How does a binder grip a surface where small nonpolar side chains and exposed backbone lie among charged groups? Covering nonpolar atoms is usually favorable, but a polar group that loses its water needs a new partner. That is the problem posed by this site on barstar, the barnase inhibitor, from Crossiella.

Target sequence: MTPVEHVVDGSTLRTGRAALAAFAEALSFPDYFGGNLDALYDCLTDLSWLPAVEHHVHWTHAEVLRRNDPDAFAGISEVLADAVAANPLLTVRVTA

Starting nanobody: EVQLVESGGGLVQAGGSLRLSCVASGINISTHIMAWYRQPPGNERDWVATIYRDRTKYADSVKGRFTVSRDNAKNTLYLQMNSLEPEDTATYYCWDQSLLIWGQGTLVTVSS

Predicted complex (target, then binder):
């Protein structure tokens, strides 16, 4: 099975809202995505609209959000860690 | 000053074991998302394992052989590496994902 790679380019993501939108775009979240942390968790632990293979997500330039919206960075980071633990098909790398 | 300092690397024969340590100073890592990465010679850094609270996740290449853990009283992250193979040769880095900081790395060389 060939894993699918997804990149969330964080270089312009200065707010939690922008970052959540970027994850939704990178992973093709459905119309019901509510743009909040609970919705992010629900979508990441579902992924049923994508092929049933491993999904590798790489969030690059994450320092941009950490510097500009540290509470959003912390919240999104926690959701990513929780979702990866709950979804065997999901892995996430976060780099600055 | 915030620092992550890895230790425990060295030369080991295939099939052997090593335990790496990452001591944090200037920060408390007990609630942080912590990870190990490795950089084989001439290659990019690859994710190895992540620990957050009581949850762990491993790269497929190390599952069943490596165990990540931490000792909050010592503010230290560990990587227990068993059944080492020459392909595990790399510089191993401690990563604090909550702060986006790297340690300096510790070299592991696995000889056949």
């Amino acid at each position: 099975m060939t894993p699918v790679e997804h990149v969330v380019d964080g270089s312009t993501l200065r707010t939690g809202r922008a970052a959540l939108a970027a994850f939704a775009e990178a992973l093709s979240f459905p119309d019901y995505f509510g743009g909040n942390l609970d919705a992010l968790y629900d979508c990441l632990t579902d992924l049923s609209w994508l092929p049933a293979v491993e999904h590798h997500v790489h969030w690059t330039h994450a320092e941009v959000l950490r510097r500009n919206d540290p509470d959003a960075f912390a919240g999104i980071s926690e959701v990513l860690a929780d979702a990866v633990a709950a979804n065997p098909l999901l892995t996430v790398r976060v780099t600055a | 000053e915030v620092q992550l300092v890895e230790s425990g690397g060295g030369l080991v024969q295939a099939g052997g074991s090593l335990r790496l340590s990452c001591v944090a100073s200037g920060i408390n890592i007990s609630t942080h998302i912590m990870a190990w990465y490795r950089q084989p010679p001439g290659n990019e850094r690859d994710w190895v394992a992540t620990i957050y609270r009581d949850r762990t996740k491993y790269a497929d290449s190390v599952k069943g052989r490596f165990t990540v853990s931490r000792d909050n009283a010592k503010n230290t992250l560990y990587l227990q590496m068993n059944s080492l193979e020459p392909e595990d040769t790399a510089t191993y880095y401690c990563w604090d994902q909550s702060l986006l900081i790297w340690g300096q790395g510790t070299l592991v060389t696995v000889s056949s």

All structures and outcomes here are computed predictions, with no affinity measurements behind them. Residues are numbered sequentially along each chain, not by an antibody scheme. Each round modifies the current lead, the best design so far.

## Round 1: Positions 52 and 55

Q: In the binder's CDR2 loop, Tyr52 rests against target Glu78 and Ala81, while Arg55 forms a salt bridge with target Asp82 and touches Ala85. How does changing tyrosine 52 to valine and arginine 55 to serine fare?

A: It is predicted to fare far better, and both replacements carry forward. Val52 meets target Ala81 and Val84, Ser55 grazes Val84 and Ala85, and neighboring contacts shift. A compact nonpolar group may suit this helix face, though the round cannot separate the two replacements.

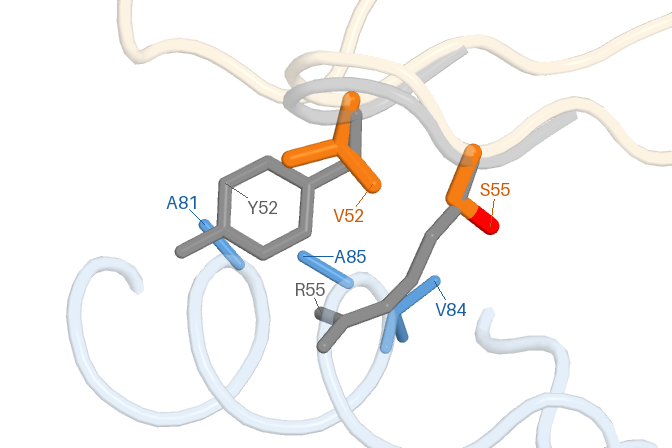
Tyrosine 52 to valine and arginine 55 to serine (old gray, new orange) near target Ala81, Val84 and Ala85 (blue), with the old binder overlaid on the new pose. The close-ups each come from a single predicted structure, whose polar contacts are dashed; only those that persist from model to model count as bonds in the text.

## Round 2: Position 52

Q: Binder Val52 touches target Ala81 and Val84. What is the binding outcome of valine 52 to asparagine?

A: Predicted binding is greatly impaired. Asn52 hydrogen-bonds to the Ala81 backbone but loses Val84. The new bond probably cannot repay the cost of placing an amide on a nonpolar patch.

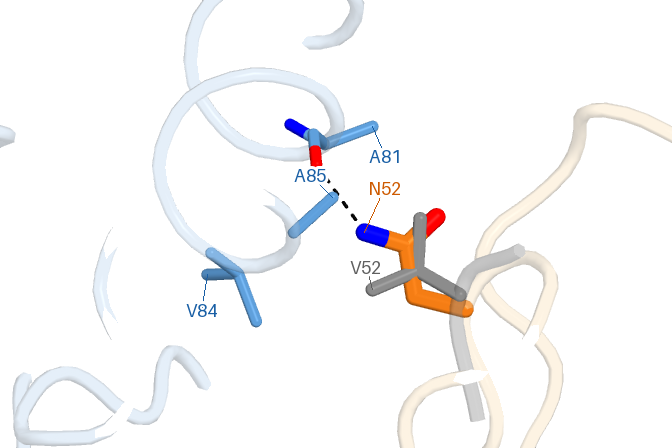
Valine 52 to asparagine, beside target Ala81, Val84 and Ala85.

## Round 3: Positions 98 and 100

Q: In the binder's CDR3 loop, Ser98 grazes target Phe73 and Ser77, and Leu100 nestles against target Ala62, Glu63 and Phe73. How do serine 98 to glycine and leucine 100 to tryptophan affect the binder?

A: The variant is predicted to underperform the current lead by a wide margin. No reliable bound structure emerges. Tryptophan may be too bulky, or glycine may loosen the loop; neither can be singled out.

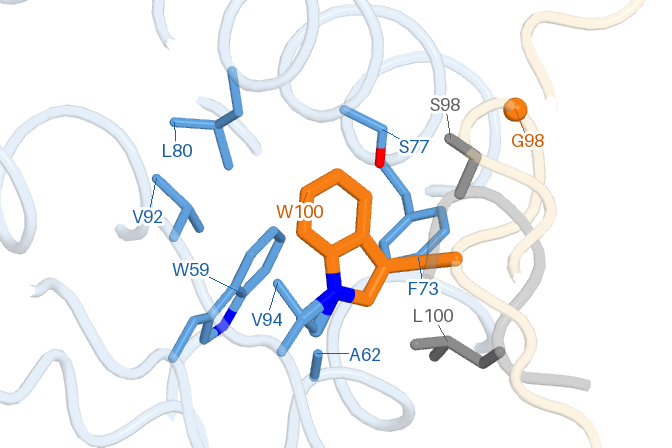
Serine 98 to glycine and leucine 100 to tryptophan, near target Ala62, Phe73 and Ser77.

## Round 4: Position 100

Q: Binder Leu100 contacts target Ala62, Glu63 and Phe73. Is leucine 100 to lysine expected to enhance or reduce affinity?

A: It is expected to reduce it sharply, and the binder cannot be placed with confidence. Despite the nearby glutamate, this spot seems to favor a nonpolar side chain over a charged one.

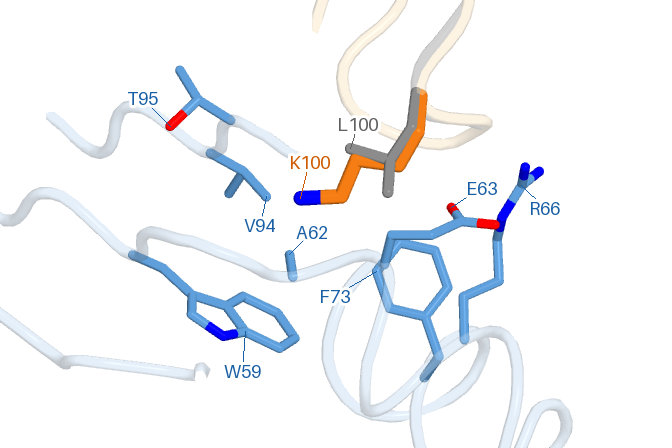
Leucine 100 to lysine, overlaid on the earlier pose near target Ala62, Glu63 and Phe73.

## Round 5: Position 98

Q: Binder Ser98 only brushes target Phe73 and Ser77. Would serine 98 to glutamate make a poorer binder?

A: Yes, a much poorer one is predicted. Glu98 skims target Arg66 and Phe73 without forming a salt bridge, and binder Ile33 loses target Leu80. An unpaired charge at the interface may be the cost.

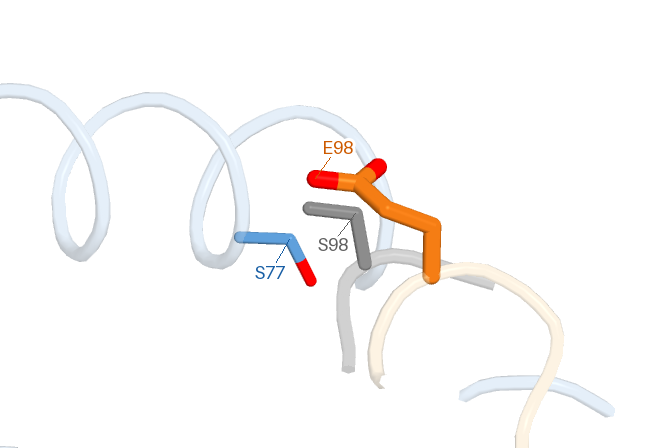
Serine 98 to glutamate, beside target Ser77.

## Round 6: Position 57

Q: Binder Lys57, in CDR2, hydrogen-bonds to the backbone of target Pro88 and Leu90 and lies against Thr91. Does lysine 57 to glutamine give a better binder?

A: No, it is predicted to be poorer. Gln57 keeps the Leu90 bond and adds one to Thr91, but loses Pro88. Lysine's long reach and positive tip probably serve the backbone carbonyls better than a neutral amide does.

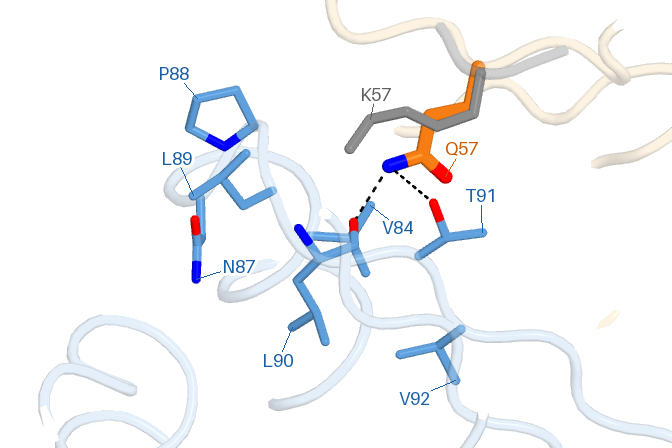
Lysine 57 to glutamine, with target Pro88, Leu90 and Thr91.

## Round 7: Position 98

Q: With binder Ser98 just within reach of target Phe73 and Ser77, how does serine 98 to tyrosine fare?

A: It fares about equally in the prediction, so serine stays. Tyr98 lies against target Ala74 and Ser77, and binder Ser55 settles onto target Ala85. There appears to be room for a neutral ring, but added contact need not bring an advantage.

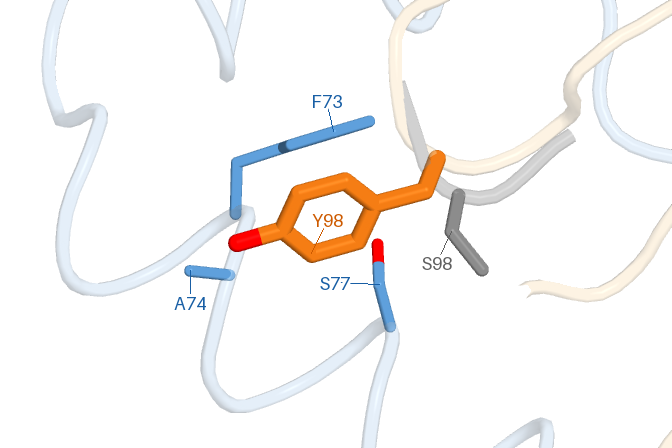
Serine 98 to tyrosine, with target Phe73, Ala74 and Ser77.

## Round 8: Position 33

Q: Binder Ile33, in CDR1, touches target Leu80 and Ala81. How does isoleucine 33 to leucine affect the design?

A: It is predicted to outperform the current lead, and takes its place. Leu33 trades those helix contacts for target Val92 on a strand, while binder Trp47 loses target Thr91. The two side chains are isomers, so shape is the likely cause.

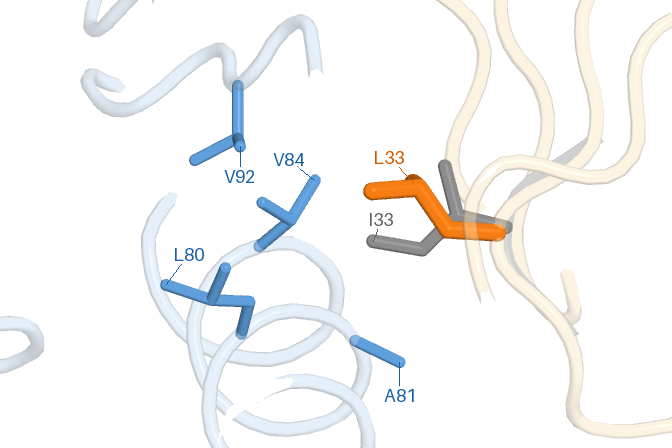
Isoleucine 33 to leucine, among target Leu80, Ala81, Val84 and Val92.

## Round 9: Positions 52 and 98

Q: Binder Val52 now covers target Ala81, Val84 and Ala85, while binder Ser98 skims target Phe73 and Ser77. Should valine 52 to tyrosine with serine 98 to threonine enhance or reduce affinity?

A: A large reduction is expected. Tyr52 keeps Ala81 and hydrogen-bonds to target Asp82 but gives up Val84 and Ala85. Thr98 grazes Phe73, and binder Leu33 shifts from target Val92 to Ala81. Poorer nonpolar fit at 52 would agree with round 2, though threonine may contribute.

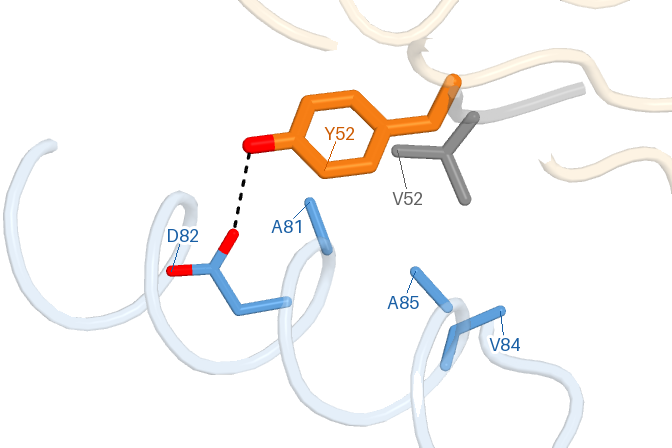
Valine 52 to tyrosine, with target Ala81, Asp82, Val84 and Ala85.

## Round 10: Position 55

Q: Binder Ser55 lightly touches target Val84 and Ala85. Would serine 55 to phenylalanine make the binder poorer?

A: Yes, far poorer by prediction. Phe55 rests on Ala85 and binder Trp47 regains target Thr91, but binder Leu33 loses target Val92. The large ring may nudge the binder out of its preferred seating.

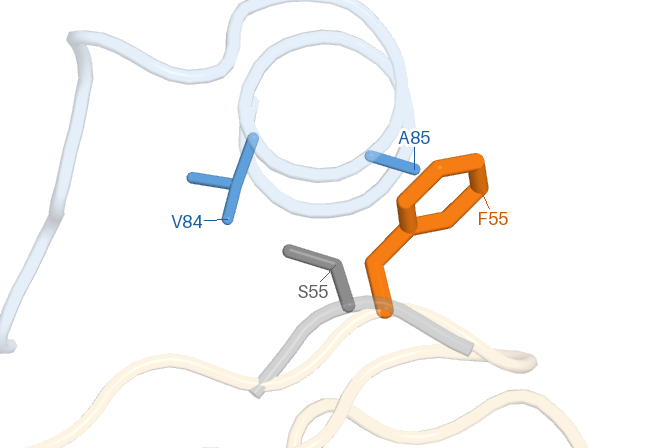
Serine 55 to phenylalanine, beside target Val84 and Ala85.

## Round 11: Position 98

Q: Binder Ser98 makes only glancing contact with target Phe73 and Ser77. Is the serine 98 to lysine version a better binder?

A: No, it is predicted to be much poorer, with no dependable bound arrangement. Since glutamate also does badly while tyrosine is tolerated, charge of either sign looks more troublesome here than size.

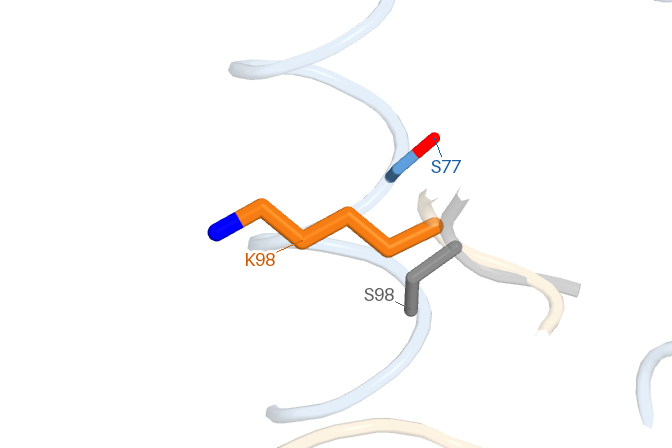
Serine 98 to lysine, overlaid on the earlier pose beside target Ser77.

## Round 12: Position 33

Q: Binder Leu33 leans on target Val92. How does leucine 33 to valine fare?

A: It is predicted to fare far better and becomes the current lead. Val33 itself merely grazes target Ala81. Elsewhere, binder Tyr37 and Trp47 gain target Thr95 and Thr91 respectively, and binder Arg53 forms a salt bridge with target Glu78. Binder Val52 loses target Ala85, and binder Gln97 loses target Arg93. The smaller side chain may let the surrounding surface seat better.

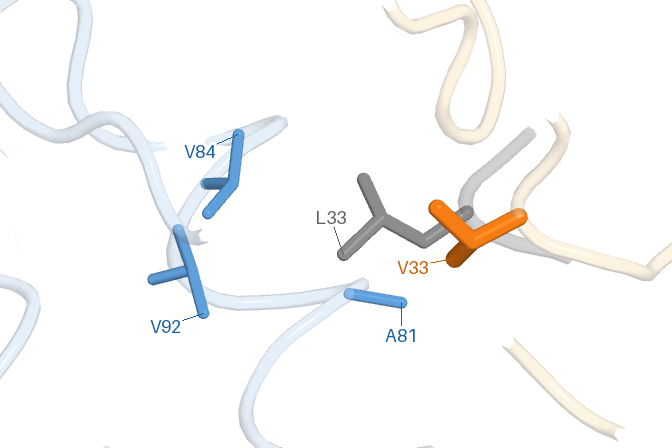
Leucine 33 to valine, near target Ala81, Val84 and Val92.

## Round 13: Positions 52 and 97

Q: Binder Val52 touches target Ala81 and Val84; binder Gln97, in CDR3, lies against target Val94 and hydrogen-bonds to its backbone. What is the outcome of valine 52 to tryptophan with glutamine 97 to isoleucine?

A: Computed binding is severely impaired, and the complex is too uncertain to read contacts from. Crowding at 52 or loss of a polar group at 97 could each be responsible.

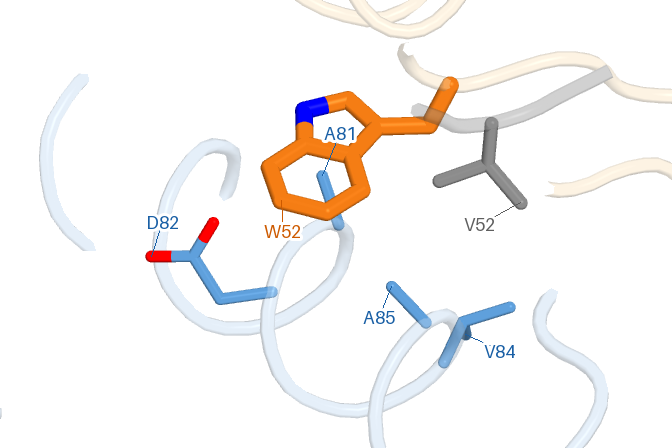
Valine 52 to tryptophan, with target Ala81, Asp82, Val84 and Ala85.

## Round 14: Position 100

Q: Binder Leu100 sits among target Ala62, Glu63, Arg66 and Phe73. How does leucine 100 to arginine affect the design?

A: It is predicted to fall far short of the current lead, with no trustworthy placement. As with lysine, a positive charge probably suits this partly nonpolar site badly, especially near Arg66.

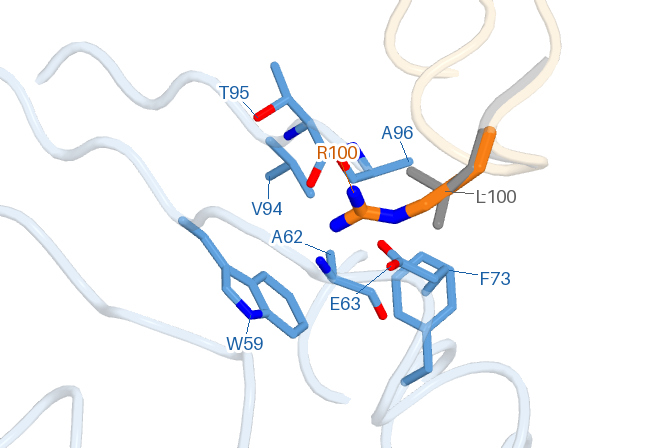
Leucine 100 to arginine, overlaid on the earlier pose near target Ala62, Glu63 and Phe73.

## Round 15: Positions 95 and 97

Q: Binder Trp95 and Gln97, in CDR3, both hydrogen-bond to the backbone of target Val94, and Trp95 also touches target Thr95. Are tryptophan 95 to arginine and glutamine 97 to valine together expected to raise or lower affinity?

A: They are expected to lower it greatly, and no convincing complex results. Disrupting both bonds to the strand is a plausible cause, but each replacement's share is unknown.

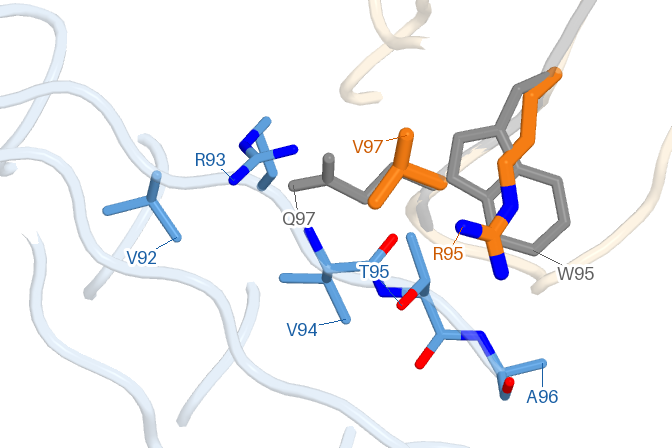
Tryptophan 95 to arginine and glutamine 97 to valine, overlaid on the earlier pose along target Arg93, Val94 and Thr95.

## Round 16: Position 99

Q: Binder Leu99, in CDR3, just reaches target Arg66. Would leucine 99 to tyrosine give a poorer binder?

A: Yes, the prediction is poorer. Tyr99 still only brushes Arg66, while binder Gln97 gains target Arg93 and binder Tyr37 loses target Thr95. These small shifts do not clearly explain the result.

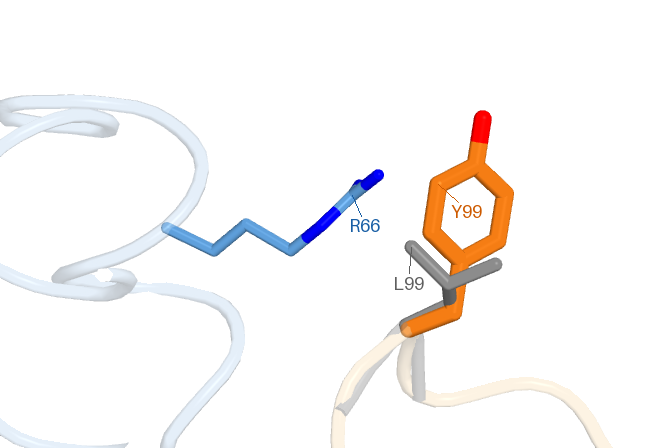
Leucine 99 to tyrosine, beside target Arg66.

## Round 17: Position 97

Q: Binder Gln97 touches target Val94 and bonds to its backbone. Is the glutamine 97 to glutamate version better than the current lead?

A: No, they are predicted to be on par, and glutamine stays. Glu97 keeps both interactions and also lies against target Arg93. Its similar shape and ability to accept a hydrogen bond probably preserve the fit.

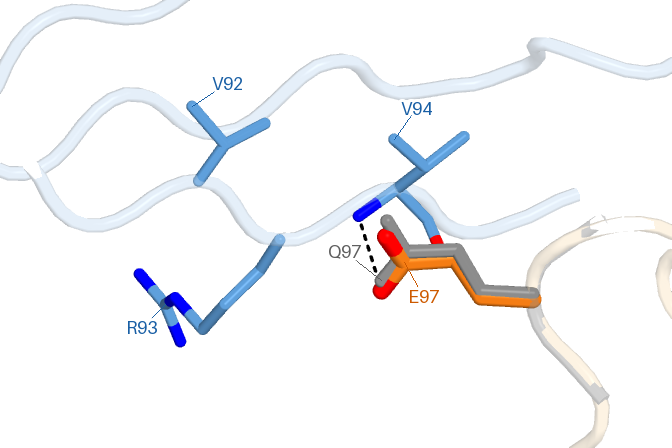
Glutamine 97 to glutamate, along target Val92, Arg93 and Val94.

## Round 18: Position 97

Q: Given binder Gln97's hydrogen bond to target Val94, how does glutamine 97 to phenylalanine fare?

A: It is predicted to fare far worse, leaving the binder's position uncertain. A phenyl ring cannot supply a side-chain hydrogen bond and may also crowd the strand.

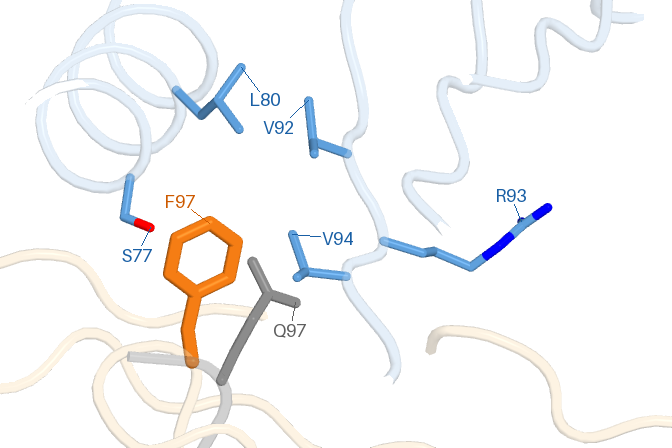
Glutamine 97 to phenylalanine, near target Leu80, Val92 and Val94.

## What this target wants

The best design overall comes from round 12 and is predicted to bind far better than the start. Its net replacements are isoleucine 33 to valine, tyrosine 52 to valine and arginine 55 to serine.

Final sequence: EVQLVESGGGLVQAGGSLRLSCVASGINISTHVMAWYRQPPGNERDWVATIVRDSTKYADSVKGRFTVSRDNAKNTLYLQMNSLEPEDTATYYCWDQSLLIWGQGTLVTVSS

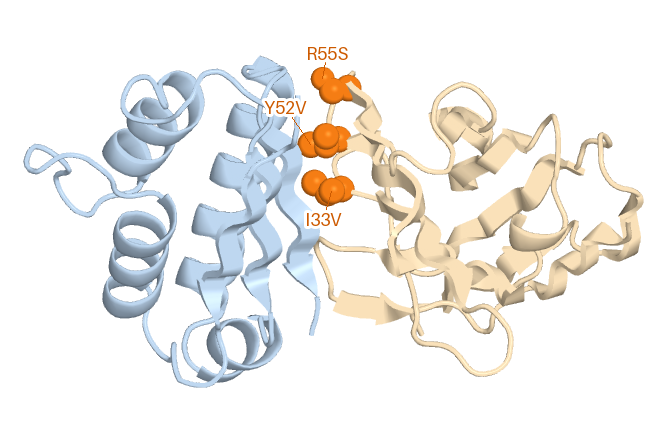
The final complex, with the target pale blue, the binder pale orange and side chains that differ from the start as orange spheres.

The predictions favor two aliphatic contacts: binder Val52 on target Ala81 and Val84, and binder Leu100 among target Ala62, Glu63, Arg66 and Phe73. They also favor partners for the target's exposed backbone, with binder Lys57 reaching Pro88 and Leu90, and binder Trp95 plus glutamine or glutamate at 97 reaching Val94.

Around these, the modelled complex pairs binder Arg53 with target Glu78 and Asp82, and binder Lys63 with target Glu54. The binder's framework residues Tyr37 and Trp47 rest on the target strand. None of these four is tested by replacement.

Elsewhere on the binder, the predictions favor small side chains, valine at 33 and serine at 55, along with leucine over tyrosine at 99. They disfavor charge at 98, positive charge at 100, asparagine at 52, glutamine at 57 and phenylalanine at 55 or 97. Large aromatic rings at 52 and 100 also look unfavorable, although that evidence comes only from paired replacements.